Mutating an antibody Fv against an IPExxxVDY family protein

The target is an IPExxxVDY family protein from Bacteroidota: MLITGLVSPLPAYRIAWRLNKTLSIRLVRKDDIQLQDKEAVASFPMFSCRQPITHTVYYLIGNRSEGSIYCTSLKMVDYIFLLKGTYYNDRPEDHRNIFRSLEEIQAVIPVAASSIKQKDLFQF

The starting Fv, numbered sequentially along each chain, is: VH: QVQLQQPGAELVKPGASVKVSCKASGYDLTSSFIYWVKQRPGQGLEWIGRILFYDGSTNYNQKFKGKATLTVDKSSSTAYMQLSSLTSEDSAVYYCAIIDENAYMTLDYWGQGTSVTVSS VL: DIVMTQSQKFMSTSVGDRVSVTCKASQNVREFLAWYQQKPGQSPKALIYSADNRLSGVPDRFTGSGSGTDFTLTISNVQSEDLAEYFCQQGNSIPFTFGAGTKLELK

Co-folded model of the target and the binder:
């Protein structure tokens, strides 16, 4: 899977809308991802788009929710763009350079999947 | 090792334009922004804007829109900043810089600066 | 624009002292705060990123702390080569903005 961190002060729906236009995909809001903290549950927005022809699924996950962080290895990241499937191996930096060119996105953080200690977070 | 080469000084007349170069070596800049920063004596540092080598996409500090124009030449690994309609307020040292993306918007590599002097 | 305030323009110190340079943001910048050192005639040099992370090659006597709006660069065991100007920069929101600087001087 290919993981990219996005830094943006804008709300999740604005980021999803921009990515849909720019990548010609259809990220649709799904049920929020629930993360068990010891005494509380935090909810994180999630959008996804399945493209069966290319065997690819796109995810956009809000990494911050009311003081909680979904992936603590990426605590400075506002959104996680996740690509699962076989298509992403052809041009991994093309998506990242497209994201860098968007005014809504202030920073793009390439993430090696091996650097994430919370491996269960991306089991969708 | 990244090196950013700038001309040392530019002497220009009021009302003219100047184009400051920033040539990168030792690094593939295709996915990099070049940042431009102005420093006047006693006035600190001001961010002018940034430009992406990939497609020339820019973000400007609104204060410098109409004053500064950023461009890139990928074939020569060179970024340019043109300052137009020069006044004495434009006399400053101008730096180009790049970030390490893992340092979250921190300017890690700096050119040595170009001293622009606007005098009649 | 987010205003970055360094309330002390000058700070006097002696070699071996511990000093703290402060920086306050007009809005929450989370941890998107960098510290730079600049000596006369030189380009700025990055010291700290993400509020508390040292860049490679920066001595351990430099430590950053804070989050949100209040940030501190602490220099323990000040050396003569640490006499320079120090400024903060927020990277949370465009336009990125800098503090006006704090000059560290000998007593």
């Amino acid at each position: 899977m290919l993981i990219t961190g996005l830094v943006s002060p804008l709300p999740a729906y604005r980021i999803a809308w921009r990515l849909n236009k720019t990548l010609s995909i259809r990220l649709v809001r799904k049920d929020d991802i629930q993360l068990q903290d010891k005494e509380a549950v935090a909810s994180f927005p999630m959008f996804s788009c399945r493209q069966p022809i290319t065997h690819t699924v796109y995810y956009l996950i809000g990494n911050r929710s009311e003081g909680s962080i979904y992936c603590t290895s990426l605590k400075m990241v506002d959104y996680i763009f996740l690509l699962k499937g076989t298509y992403y191996n052809d041009r991994p930096e093309d998506h990242r350079n497209i994201f860098r060119s968007l005014e809504e996105i202030q920073a793009v953080i390439p993430v090696a999947a091996s650097s994430i200690k919370q491996k269960d977070l991306f089991q969708f | 090792q990244v090196q950013l080469q700038q001309p040392g000084a530019e002497l220009v007349k009021p009302g003219a334009s100047v184009k400051v170069s920033c040539k990168a070596s030792g690094y593939d800049l295709t996915s990099s922004f070049i940042y431009w920063v102005k420093q006047r004596p006693g006035q600190g540092l001001e961010w002018i804007g940034r430009i992406l080598f990939y497609d020339g996409s820019t973000n400007y500090n609104q204060k410098f829109k109409g004053k500064a124009t950023l461009t890139v030449d990928k074939s020569s690994s060179t970024a340019y900043m043109q300052l137009s309609s020069l006044t004495s307020e434009d006399s400053a040292v101008y730096y180009c810089a790049i970030i390490d993306e893992n340092a979250y918007m921190t300017l890690d590599y700096w050119g040595q600066g170009t001293s622009v002097t606007v005098s009649s | 624009d987010i205003v970055m305030t360094q309330s002390q323009k000058f700070m006097s110190t002696s070699v071996g002292d511990r000093v703290s340079v402060t920086c306050k943001a007009s809005q929450n910048v989370r941890e998107f705060l960098a510290w730079y050192q600049q000596k006369p005639g030189q380009s700025p040099k990055a010291l700290i990123y993400s509020a508390d992370n040292r860049l490679s090659g920066v001595p351990d006597r430099f430590t950053g702390s804070g989050s949100g709006t209040d940030f501190t660069l602490t220099i323990s065991n000040v050396q003569s080569e640490d006499l320079a100007e120090y400024f903060c920069q927020q990277g949370n929101s465009i336009p990125f903005t800098f503090g006006a600087g704090t000059k560290l001087e000998l007593k």

Every structure and outcome here is a computed prediction, and none comes from a laboratory measurement.

The first mutant combines VH T30L and S57N with VL F32W and N92Q. Originally, VH Ser57 rests on target Ser101 and VL Phe32 on target Val7 and Met76, while VH Thr30 and VL Asn92 graze target Asn97 and Gln106, respectively. Predicted affinity decreases sharply, and the starting design remains the incumbent, the best so far. No reliable pose emerges, so contacts cannot explain the loss.

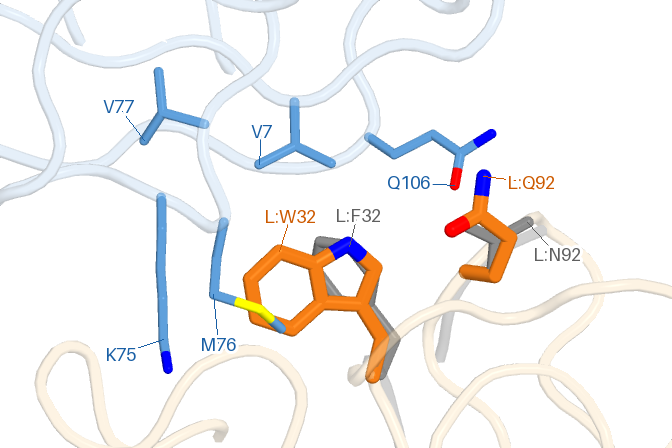
VL F32W and N92Q, superposed on the earlier pose near target Val7, Met76 and Gln106, with old side chains gray, new ones orange and target residues blue. The close-ups each come from a single predicted structure, whose polar contacts are dashed; the text goes by what most predictions agree on, which may be fewer bonds.

VL G91Y and I94H replace two residues that only brush target Gln106. The result is a large decrease in predicted affinity. VL His94 hydrogen-bonds to that glutamine and VL Tyr91 grazes target Met76, but VH Glu101 loses its salt bridge to target Arg100, and VL Glu31 trades target Lys75 for Arg64. The added bulk may shift the whole Fv.

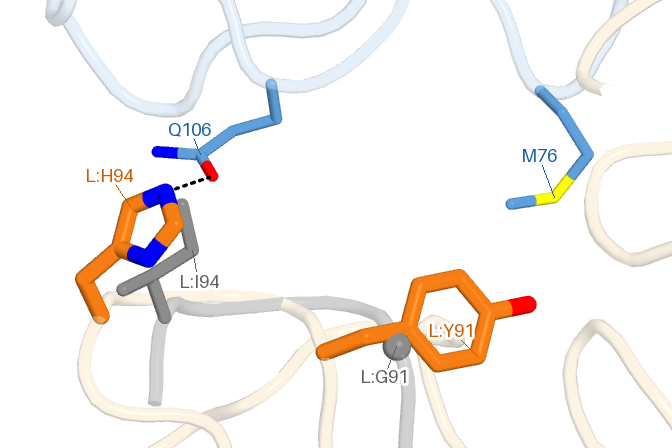
VL I94H and G91Y beside target Met76 and Gln106.

VH Y54H alters a ring lying against target Asn97, and its companion VL N92Y alters a marginal contact with target Gln106. Predicted affinity is essentially unchanged, and the incumbent stays. VH His54 keeps the packing, suggesting that either ring serves, while VL Tyr92 skims target Pro9 and Gln106. Elsewhere, polar contacts are both gained and lost.

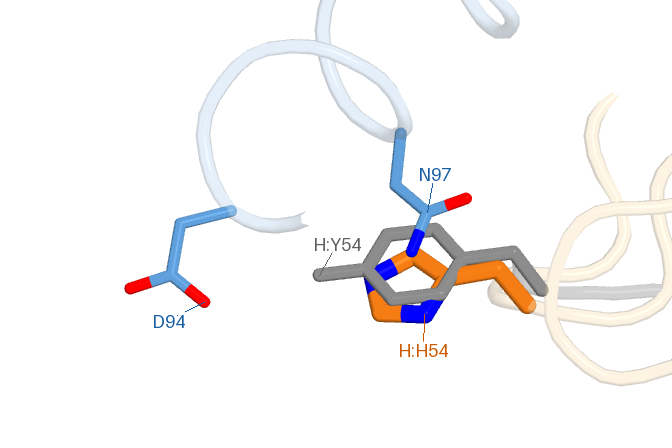
VH Y54H with target Asp94 and Asn97.

The next mutant pairs VH S57T with VL E31G. The serine sits against target Ser101, and the glutamate forms a salt bridge with target Lys75 while leaning on Met76. Predicted affinity increases, and both mutations enter the incumbent. VH Thr57 retains the serine's contact, whereas VL Gly31 hardly reaches target Met76. The salt bridge thus seems dispensable, and glycine may let the loop settle better, though neither mutation is tested alone.

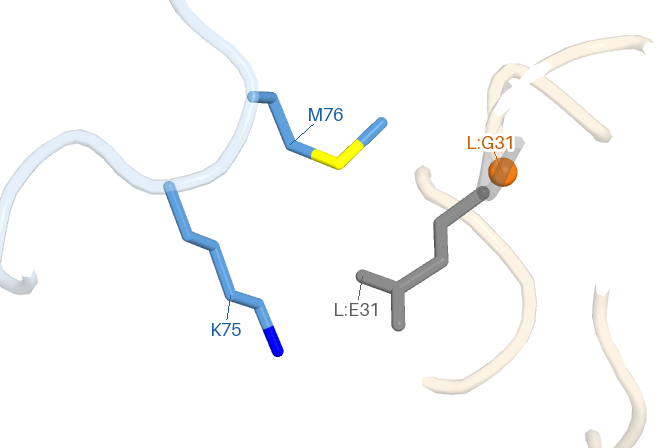
VL E31G next to target Lys75 and Met76.

VH Y104W comes with VL N92Q. In the incumbent, the tyrosine lies across target Val7, Met76 and Ile109, and the asparagine's backbone hydrogen-bonds to target Gln106. Predicted affinity decreases. VH Trp104 exchanges target Val7 for Val77, and VL Gln92 loses the hydrogen bond. Either change could be responsible.

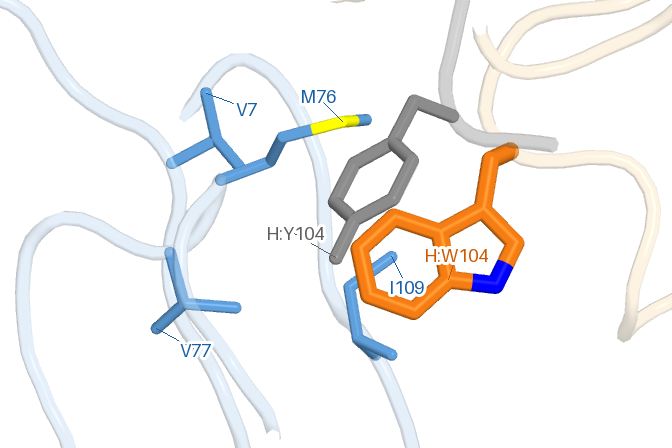
VH Y104W among target Val7, Met76, Val77 and Ile109.

VH S31N and M105Q change a serine hydrogen-bonded to target Asn97 and Arg100 and a methionine covering target Ala107. Here predicted affinity decreases steeply. VH Asn31 keeps the bonds and adds packing against target Glu93 and Asn97. VH Gln105 still meets target Ala107 and bonds to the backbone of target Gln106, but VH Arg50 loses its own bond there, and VL Ser50 slips off target Met76. A polar amide may suit this nonpolar spot poorly.

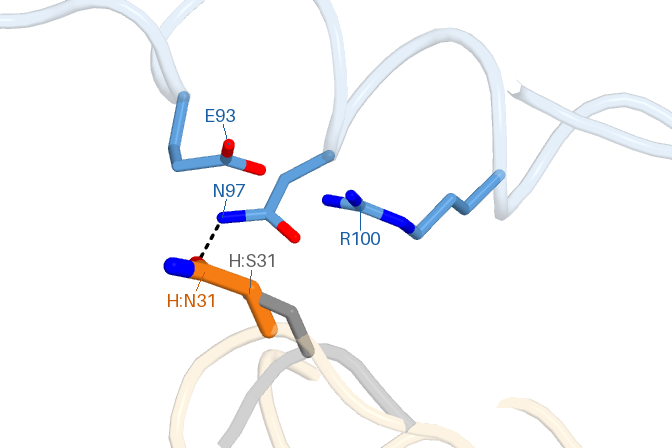
VH S31N with target Glu93, Asn97 and Arg100.

Another mutant carries VH F33Y and T57V with VL R30H and S50N. VH Phe33, VH Thr57 and VL Ser50 lie against target Arg100, Ser101 and Met76, respectively, and VL Arg30 pairs with target Asp78 near the like-charged target Arg64. A large decrease in predicted affinity follows. The Fv cannot be placed with confidence, leaving the cause open.

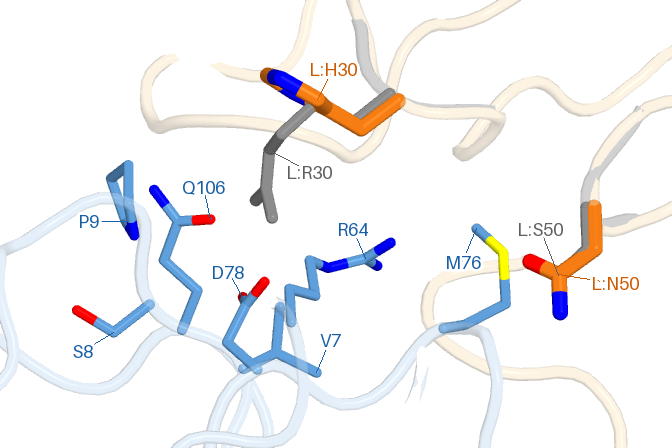
VL R30H and S50N, superposed on the earlier pose near target Arg64, Met76 and Asp78.

VH N102D and Y104F are joined by VL G91S and S93T. VH Asn102 skims target Ile109 and Pro110, VH Tyr104 covers target Val7, Met76 and Ile109, and both VL residues graze target Gln106. The combination decreases predicted affinity. VH Asp102 has no stable contact and VH Phe104 loses target Val7. Since the VL contacts stay as faint as before, the VH mutations are the likelier cause.

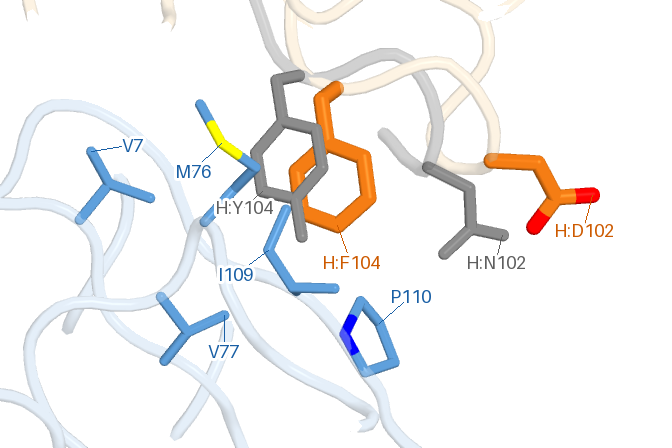
VH Y104F and N102D near target Val7, Met76, Ile109 and Pro110.

VH R50Q and L52V act on an arginine bonded to the backbone of target Gln106 and a leucine resting on target Arg100 and Ser101. Predicted affinity decreases greatly. The shorter side chains may fail to reach their partners, but there is no dependable pose to confirm this.

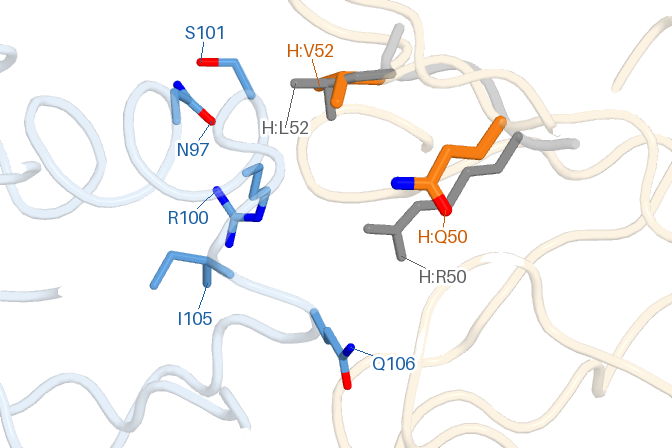
VH L52V and R50Q with target Arg100, Ser101 and Gln106.

Next come VH S31H and D55T with VL R30E and I94N. VH Ser31 bonds to target Asn97 and Arg100, and VL Arg30 pairs with target Asp78. VH Asp55 and VL Ile94 have little contact, lying near target Ser101 and Gln106, respectively. The decrease in predicted affinity is large, and the pose is too uncertain to show why.

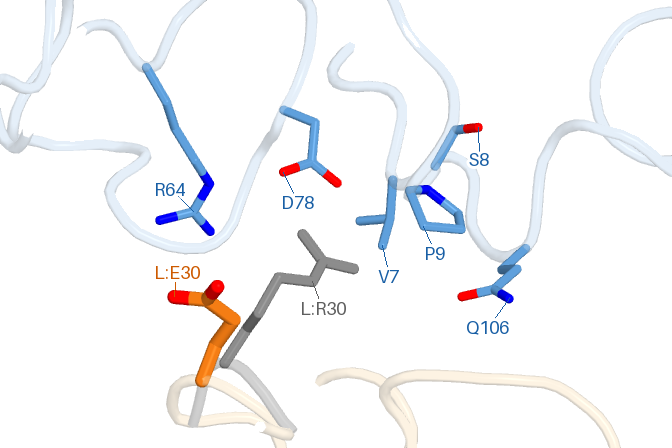
VL R30E, superposed on the earlier pose near target Arg64 and Asp78.

VH Y54F, E101D and Y104G accompany VL S50G. VH Tyr54 contacts target Asn97, VH Glu101 pairs with target Arg100 and touches Pro110, and VH Tyr104 and VL Ser50 share the patch around target Met76. Predicted affinity decreases. VH Phe54 preserves its contact, but VH Asp101 forms no salt bridge and both glycines give up their packing. Lost reach and lost nonpolar cover plausibly both contribute.

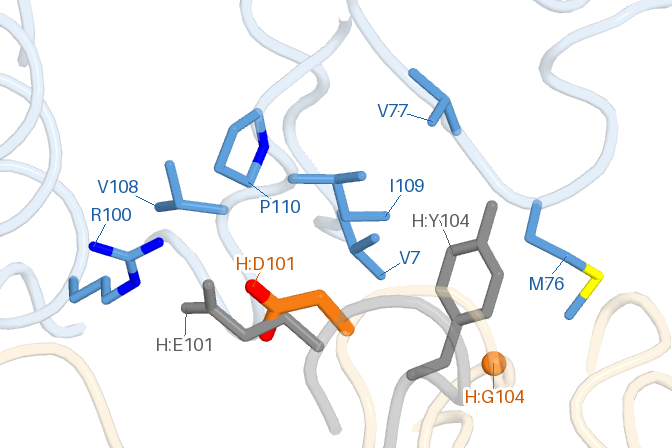
VH E101D and Y104G near target Met76, Arg100, Ile109 and Pro110.

VH E101N is combined with VL G91F, N92S and S93L. The glutamate is the partner of target Arg100, and the VL residues border target Gln106, with VL Asn92 bonding to it through the backbone. For this mutant, predicted affinity decreases. VH Asn101 and VL Phe91 make no lasting contact, the backbone bond disappears, and packing against target Val7 and Met76 thins. The missing salt bridge is probably part of the cost.

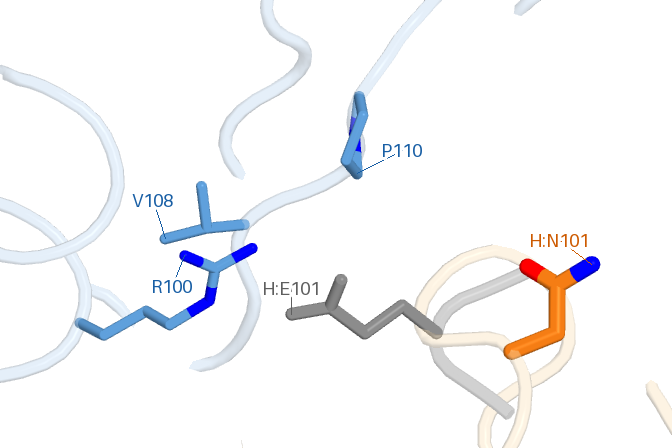
VH E101N with target Arg100, Val108 and Pro110.

VH S31N returns, now with VH D55N. The serine bonds to target Asn97 and Arg100, and the aspartate just reaches target Ser101. Predicted affinity increases, making this mutant the incumbent. VH Asn31 again keeps the bonds and adds packing against target Glu93 and Asn97. VH Asn55 hydrogen-bonds to target Ser101, which VH Leu52 ceases to pack against. Neutral amides seem to suit this polar helix, and the earlier loss with VH S31N now points toward its companion, VH M105Q.

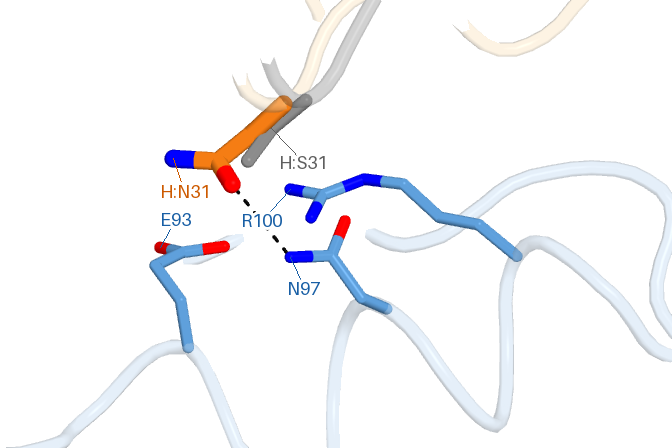
VH S31N beside target Glu93, Asn97 and Arg100.

VH N102Y is tried with VL R30H, S93R and I94R. VH Asn102 skims target Ile109 and Pro110, VL Arg30 pairs with target Asp78 close to target Arg64, VL Ser93 grazes target Gln106, and VL Ile94 has no stable partner. An increase in predicted affinity carries all four into the incumbent.

VH Tyr102 now rests on target Pro110, VL His30 on target Arg64, and VL Arg93 on target Pro9 and Gln106. VL Arg94 forms a salt bridge with target Glu103, bonds to the backbone of target Glu103 and Ile105, and engages target Gln106 through its own backbone. VH Asn59 also bonds to target Glu103 and VH Met105 reaches target Ile109, although VH Tyr104 leaves target Val7 and VL Asn92 loses its backbone bond. The new network and relief of charge repulsion may both help, but their shares cannot be separated.

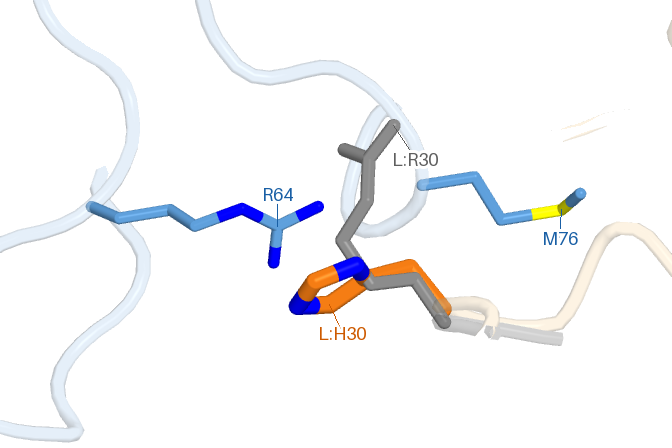
VL R30H near target Arg64 and Met76, with the earlier binder superposed on the mutant's pose.

VH E101D and M105N alter the glutamate paired with target Arg100 and the methionine spanning target Ala107 and Ile109. Predicted affinity decreases sharply, and no trustworthy pose results. Shortening the acid and making the methionine polar both echo earlier losses, though no contacts confirm that reading.

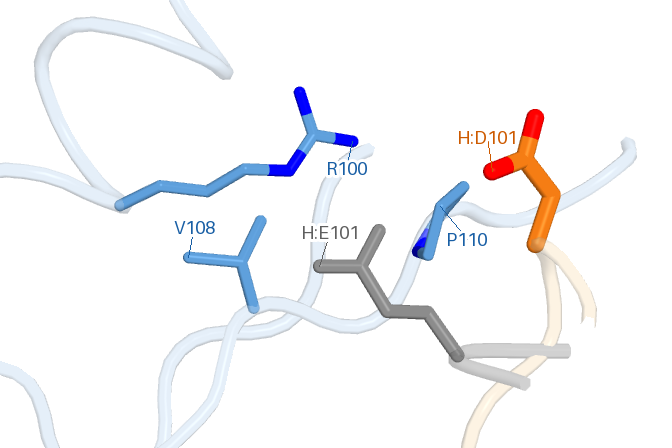
VH E101D, superposed on the earlier pose near target Arg100 and Pro110.

The best design, with predicted affinity far above the start, carries VH S31N, D55N, S57T and N102Y and VL R30H, E31G, S93R and I94R: VH: QVQLQQPGAELVKPGASVKVSCKASGYDLTNSFIYWVKQRPGQGLEWIGRILFYNGTTNYNQKFKGKATLTVDKSSSTAYMQLSSLTSEDSAVYYCAIIDEYAYMTLDYWGQGTSVTVSS VL: DIVMTQSQKFMSTSVGDRVSVTCKASQNVHGFLAWYQQKPGQSPKALIYSADNRLSGVPDRFTGSGSGTDFTLTISNVQSEDLAEYFCQQGNRRPFTFGAGTKLELK

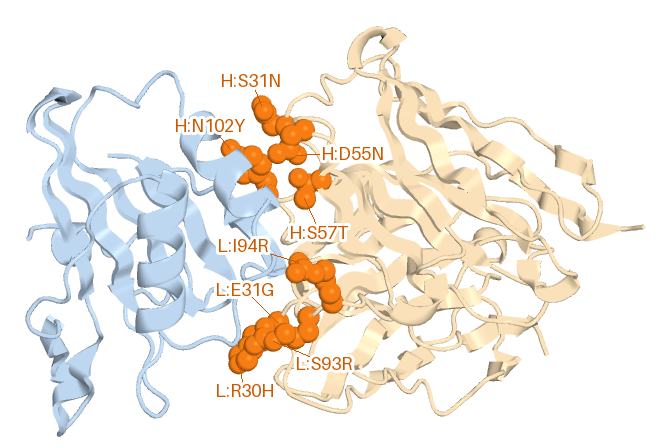
The final complex, with the target pale blue, the binder pale orange and side chains that differ from the start as orange spheres.

Along the target helix from Glu93 to Ser101, the predictions favor neutral polar residues at VH 31, 55 and 57, a ring at VH 54, and VH Phe33, Leu52 and Glu101 around target Arg100. The nonpolar surface of target Val7, Met76, Ala107, Ile109 and Pro110 is best covered by aromatic or hydrophobic side chains: VH Tyr102, Tyr104 and Met105 and VL Phe32. Target Glu103 through Gln106 suits long hydrogen-bond donors, namely VH Arg50 and VL Arg94, with VL Arg93 packing alongside.

The predictions disfavor shortening or neutralizing VH Glu101, replacing VH Tyr104, putting an amide at VH 105, trimming VH Arg50 and Leu52 together, and enlarging VL Gly91. Because every mutant carries several mutations, each single-position preference remains an inference.